Mutating a minibinder against an Aspergillus cyanovirin-N domain protein

Target, a cyanovirin-N domain-containing protein from Aspergillus: MRRLLRLALAAVSLAGISIADNFTTTCNGYYLEDDHILHATCTAKNNVANQRQLDLNDCLANLDGQLALVGKGNAFATCIHGCGLCFLEGEKLTCSCRRSDMRSVTFNALDLDVIVMNQDGKLLCNL

Starting binder, 86 residues: QGFEFFLPKSKVKPSQFQELLIKLAKIIKKNSKIKDDKEFFEKTKEDFAKAIKEFLKEVKKKNGDDDDEEEEEYYIITFRNIPPNQ

This is the structural model for those sequences.
Amino acid sequence: MRRLLRLALAAVSLAGISIADNFTTTCNGYYLEDDHILHATCTAKNNVANQRQLDLNDCLANLDGQLALVGKGNAFATCIHGCGLCFLEGEKLTCSCRRSDMRSVTFNALDLDVIVMNQDGKLLCNL
Amino acid sequence: QGFEFFLPKSKVKPSQFQELLIKLAKIIKKNSKIKDDKEFFEKTKEDFAKAIKEFLKEVKKKNGDDDDEEEEEYYIITFRNIPPNQ
Repeated sequence: MRRLLRLALAAVSLAGISIADNFTTTCNGYYLEDDHILHATCTAKNNVANQRQLDLNDCLANLDGQLALVGKGNAFATCIHGCGLCFLEGEKLTCSCRRSDMRSVTFNALDLDVIVMNQDGKLLCNL
Repeated sequence: QGFEFFLPKSKVKPSQFQELLIKLAKIIKKNSKIKDDKEFFEKTKEDFAKAIKEFLKEVKKKNGDDDDEEEEEYYIITFRNIPPNQ
């Protein structure tokens, strides 16, 4: 398969850019409302800045204390919110989530670039 | 990357556990200002260990030291850090 060499080079190039250039390079002013609603100002391709919001329950699930990127996962039904146990500091989301035993707790620190993206000025889950 | 600590349930009241969680969240919030991800993780591990040690010392003082039971039931506190892909 002599042509596999050309295809392999193209595939490597595409794989290297799929995640890294989303939210934090094109959005700013981000904060949480009610522990789970992400607000941000995101720049579209036409250079217009748009004020956006996204409910992170649409992006995340609590899988035995681990926050995972799963559509409509409703993570904040079982993650502890309020009392300073879910917050943003810079681009890092920190939430404490109860495990299945309803006693043990996992603190999840996730970078927003893992969770969300800007698609032409629209704030979306990075699904 | 992650770490975890075990707290004996028999020695810690639920309200005291909640107070500890709030203190640990504040440590993470403060340390999240550290830009180097490895430094953030290692500092947070060290600060968790120190805070938990001080907490257990304070809880022993307030609740008394009841050594009449060896319990294997624990609260587990886990810290899990997922940095960006770069």

The site centered on the target strand from Val105 to Asp111. The binder's second strand paired with it through backbone hydrogen bonds, while the binder's first helix lay across target Leu85, Phe87 and Phe107. Every structure and binding outcome here was computed, not measured.

Each round mutated the template, the best design so far. Mutated residues are the binder's, and the partners they touch are the target's.

Round 1 made N81Y in the pairing strand, where Asn81 only grazed Lys92 and Ala109. The variant was predicted to bind tighter than the starting design. Tyr81 packed against both, and its ring probably covered enough surface to outweigh the loss of binder Asp37's salt bridge to Lys92. This became the template.

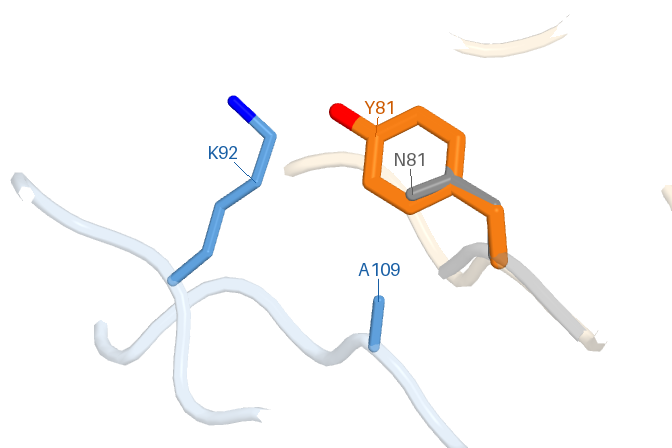
N81Y beside target Lys92 and Ala109, with the old side chain gray, the new one orange and target residues blue. Throughout, dashed lines are the polar contacts of just the one model drawn; some don't hold up in repeat predictions, and the text doesn't count them.

Round 2 made S32K+I76W+T78Y. Helical Ser32 lay against Glu89, Ile76 hydrogen-bonded to Ser104 and Val105 through its backbone, and Thr78 paired with Val105 and Phe107 while touching Thr106. Following these mutations, the binder was expected to bind far less tightly. No reliable complex emerged. Two large rings may have crowded the strand pairing, though Lys32 could also have contributed.

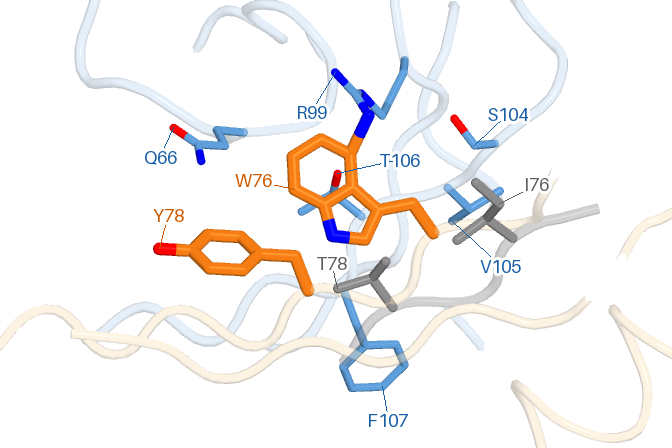
T78Y and I76W near target Ser104, Val105, Thr106 and Phe107.

Round 3 made I28V+K33L+E73D. In the first helix, Ile28 contacted Phe87, Thr94 and Phe107, and Lys33 touched Glu89; loop residue Glu73 brushed Arg103. The binder was predicted to bind about as before. Val28 no longer reached Phe107, Leu33 still touched Glu89, and Asp73 formed a salt bridge with Arg103, which binder Tyr75 stopped touching. Gains and losses may have canceled, and the template stayed.

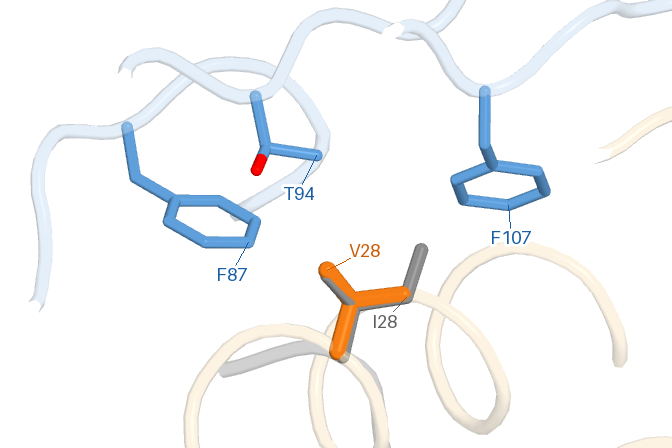
I28V with target Phe87, Thr94 and Phe107.

Round 4 made S32A, at the serine resting on Glu89. This left the modelled hold on the target about as it was. Ala32 kept that contact and made a backbone hydrogen bond to Lys92, so the hydroxyl seemed dispensable. The mutation was not kept.

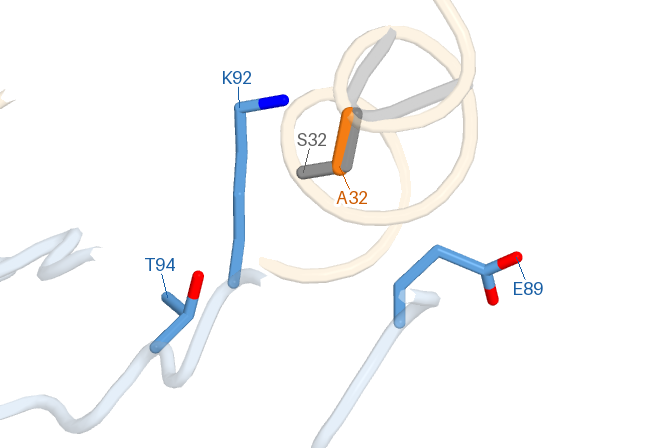
S32A with target Glu89, Lys92 and Thr94.

Round 5 made E4D+I82A+Q86N. Glu4 skimmed Arg99 and Gln86 had no lasting partner, while Ile82 paired with Ala109 and Asp111 and packed on Leu110 and Val114. Against the template, the variant was predicted to bind weaker. Ala82 kept the pairing but fell short of Val114, a plausible cause. However, Asp4 also left Arg99, and contacts to target Cys83, Leu85 and Leu67 disappeared.

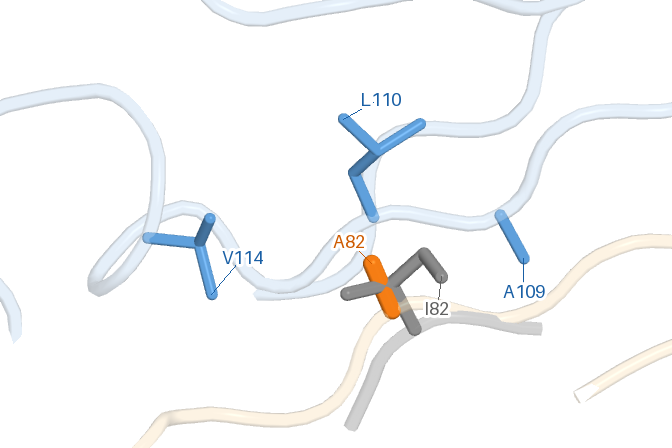
I82A with target Ala109, Leu110 and Val114.

Round 6 made A25T+N85M. Ala25, in the first helix, sat against Leu85, and loop residue Asn85 had no stable contact. The resulting binder was expected to bind less tightly. Thr25 also reached Phe87, Met85 found no partner, and binder Ile22 came off Cys83. A branched, polar threonine may have fitted this close hydrophobic packing poorly.

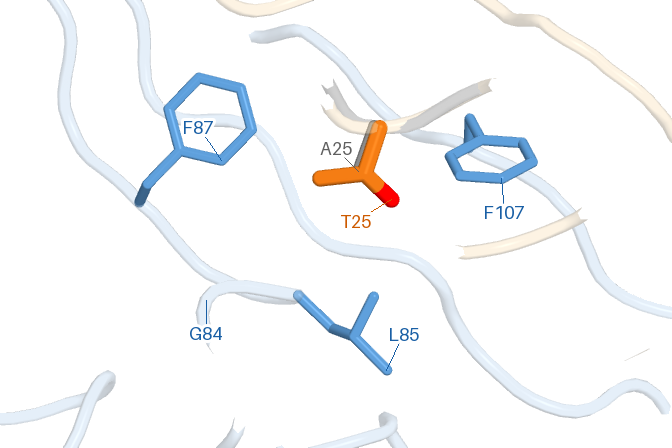
A25T with target Leu85, Phe87 and Phe107.

Round 7 made I76Q+I77M+T78Y along the pairing strand. Ile76 and Thr78 bonded to the target between Ser104 and Phe107, and Ile77 leaned on the Phe107 ring. The binder was now predicted to bind far less readily. Its placement was again unreliable. T78Y, shared with round 2, was a suspect, but replacing three consecutive β-branched residues could itself have destabilized the strand.

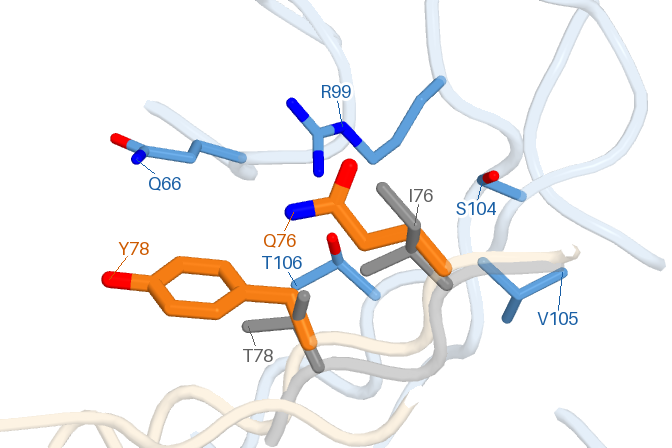
T78Y and I76Q, overlaid on the template's pose, near target Ser104, Val105 and Thr106.

Round 8 made Y81Q+P84A+N85S. Tyr81 covered Lys92 and Ala109, Pro84 in the following loop touched Asp111, and Asn85 was free. The computed hold came out essentially unchanged. Gln81 only grazed Ala109, Ala84 still met Asp111, and Ser85 stayed free. Binder Asp37 regained its salt bridge to Lys92, perhaps offsetting the missing ring. The template stood.

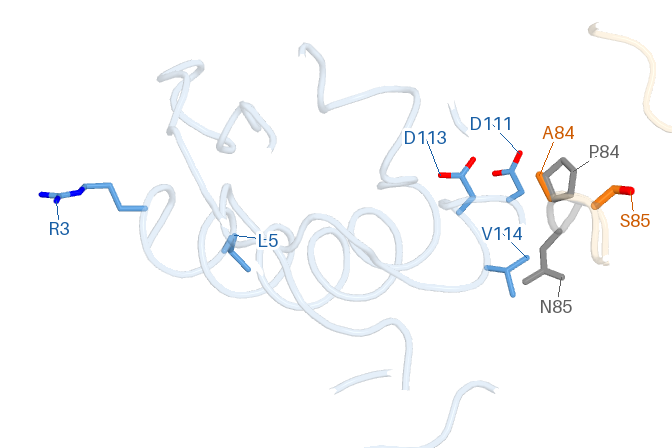
P84A and N85S near target Asp111, Asp113 and Val114.

Round 9 made I22K+I76S+Y81N. Helical Ile22 touched Cys83, Ile76 bonded through its backbone to Ser104 and Val105, and Tyr81 lay on Lys92 and Ala109. Variant and template were predicted to bind about the same. Lys22 and Ser76 preserved their contacts, suggesting that position 76 contributed mainly backbone. Asn81 gave up the packing, but salt bridges from binder Glu4 to Arg99 and binder Asp37 to Lys92 may have compensated. Nothing was carried forward.

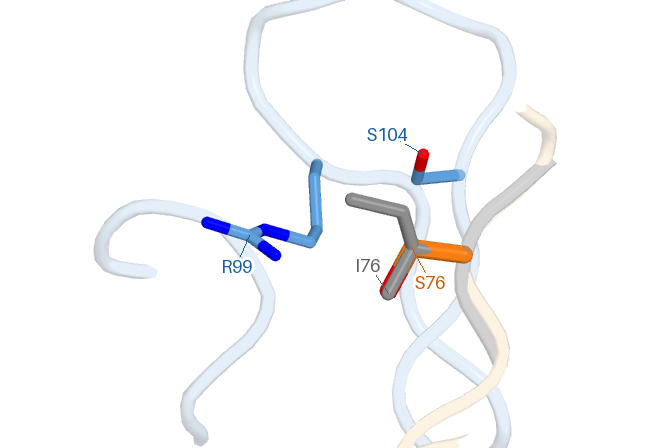
I76S with target Arg99 and Ser104.

Round 10 made K33M+F48W. Lys33 rested on Glu89, and Phe48, in the second helix, on Phe107. With both mutations, the binder was expected to bind about as tightly as the template. Met33 hardly reached Glu89, while Trp48 stayed on Phe107. Binder Ala25 gained Phe107 and binder Ile22 lost Cys83. The larger ring apparently fitted without net benefit, and the template remained.

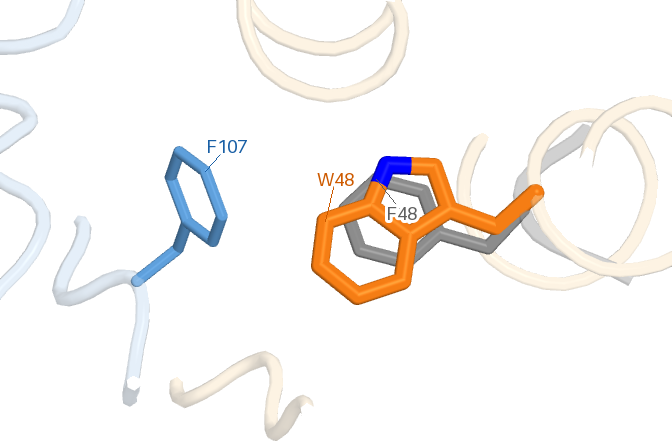
F48W against target Phe107.

Round 11 made I28Q+K29R in the first helix. Ile28 sat among Phe87, Thr94 and Phe107, and Lys29 lay along Phe87 and Glu89. The binder was now predicted to bind much less readily. Gln28 hydrogen-bonded to Thr94 and the Asn108 backbone but lost Phe107, and Arg29 formed a salt bridge with Glu89. Val28 had also lost Phe107 with no evident penalty, so the likelier cost was burying a polar amide in a hydrophobic patch, though the mutations were not separated.

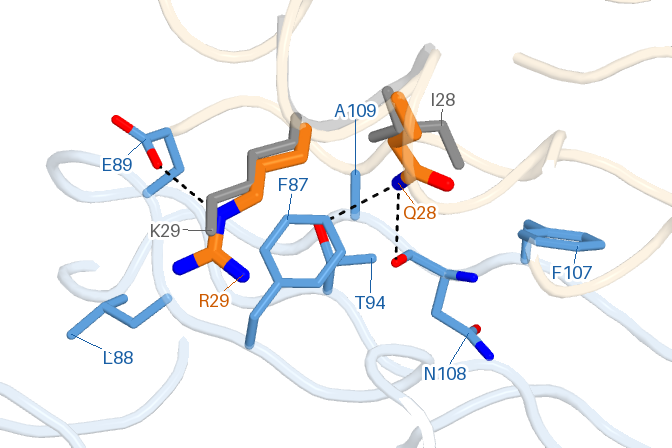
I28Q and K29R with target Phe87, Glu89, Thr94, Phe107 and Asn108.

Round 12 made Y74F+I82V+P84A. Tyr74, early in the pairing strand, brushed Arg103 and Ser104. Ile82 paired with Ala109 and Asp111 and packed on Leu110 and Val114, and Pro84 touched Asp111. These mutations left the predicted hold tighter. Phe74 brushed only Arg103, while Val82 and Ala84 kept their predecessors' partners, so the contacts did not explain the gain. All three entered the template.

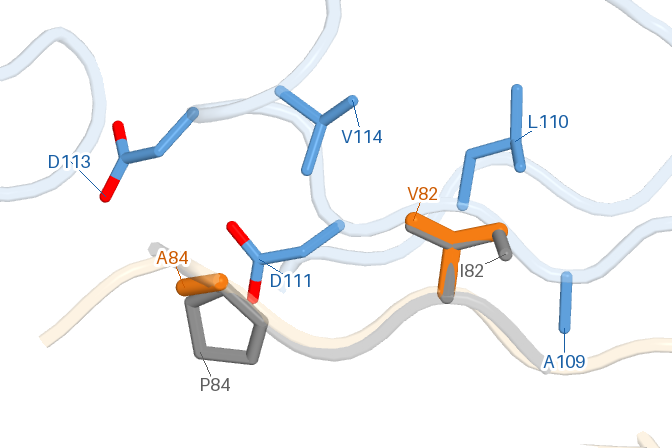
I82V and P84A with target Leu110, Asp111 and Val114.

Round 13 made K9Y+R80H. Loop residue Lys9 lay against Arg103. Arg80 paired with Phe107 and Ala109, touched Gln66, and hydrogen-bonded to Asn108 and the Leu67 backbone. The variant was predicted to bind tighter than the template. Tyr9 packed on Arg103, probably relieving repulsion between positive charges. His80 gave up Leu67 but kept the pairing and hydrogen-bonded to both Gln66 and Asn108. Binder Glu4 and Thr78 also engaged Arg99, and binder Phe79 reached Phe107. Either mutation could have helped, and both joined the template.

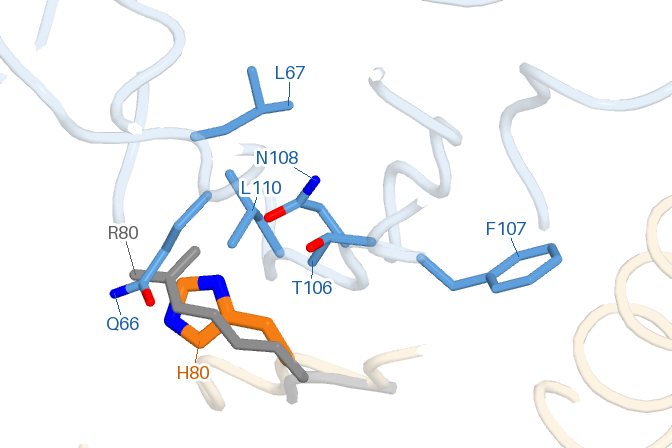
R80H with target Gln66, Leu67, Phe107 and Asn108.

Round 14 made F74D+F79V+V82E in the pairing strand. Phe74 had a backbone hydrogen bond to Arg103, Phe79 covered Phe107 and Ala109, and Val82 packed on Leu110 and Val114. Afterward, the binder was expected to bind far less tightly. It had no dependable position on the target. Removing two rings and putting a charge against hydrophobic residues probably undermined the interface, with individual shares unknown.

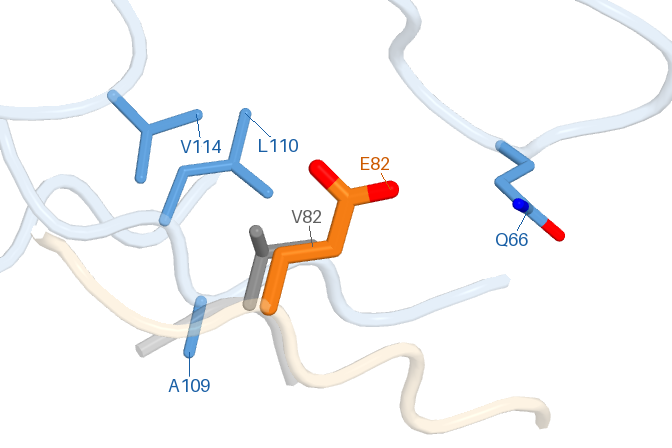
V82E, overlaid on the template's pose, near target Ala109, Leu110 and Val114.

Round 15 made F40L in the second helix, where Phe40 touched Lys92 and Ala109. The binder was predicted to bind about as readily as before. Leu40 kept only Lys92, and the ring may have been dispensable because binder Phe79 and Tyr81 also covered Ala109. The template kept Phe40.

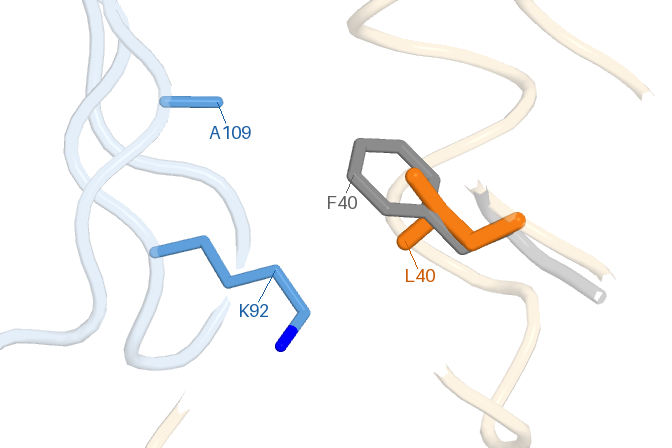
F40L with target Lys92 and Ala109.

Round 16 made T78R+H80V+A84Y. Besides their strand pairing, Thr78 hydrogen-bonded to Arg99, and His80 to Gln66 and Asn108; Ala84 touched Asp111. The modelled hold became looser. The pairing survived, Arg78 bonded to Gln66, and Tyr84 spread across target Asn22, Asp111, Asp113 and Val114. However, Val80 could not make histidine's side-chain bonds, both links to Arg99 vanished, and the first helix lost Cys83 and Leu85. Those losses probably outweighed the additions.

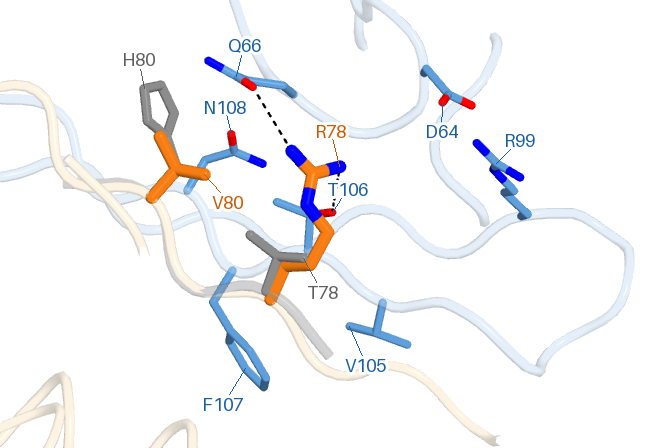
H80V and T78R with target Gln66, Arg99, Thr106 and Asn108.

The best design came from round 13 and carried K9Y+Y74F+R80H+N81Y+I82V+P84A. It was predicted to bind far better than the start, with a confidently modelled interface.

Final binder: QGFEFFLPYSKVKPSQFQELLIKLAKIIKKNSKIKDDKEFFEKTKEDFAKAIKEFLKEVKKKNGDDDDEEEEEFYIITFHYVPANQ

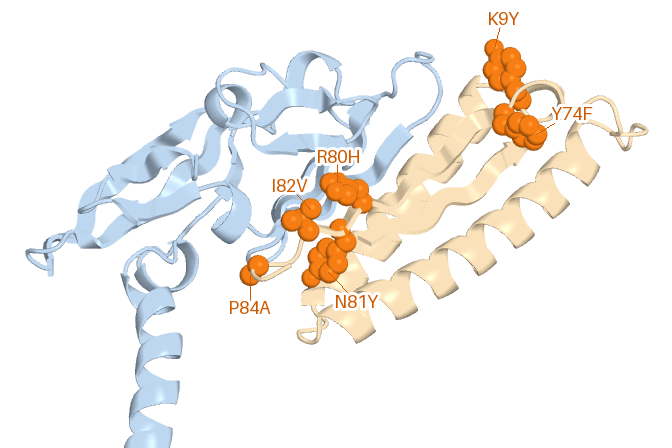
The final complex, with the target pale blue, the binder pale orange and side chains differing from the start as orange spheres.

The predictions favored a binder that paired positions 76, 78, 80 and 82 with the target strand and surrounded target Phe107 with hydrophobic side chains from positions 21, 24, 28, 48, 77 and 79. They favored alanine at 25, isoleucine or valine at 28, and a branched hydrophobe at 82 long enough to reach target Val114. On the polar side, they favored threonine at 78 near target Arg99, histidine at 80 for target Gln66 and Asn108, and an uncharged ring at 9 against target Arg103. Tyrosine at 81 helped on its own, although other combinations matched it.

The combinations to avoid included a bulky residue at 78, a polar one at 25 or 28, or alanine or glutamate at 82, though none of these was tried alone. Extra hydrogen bonds and salt bridges did not appear to make up for disturbed hydrophobic packing.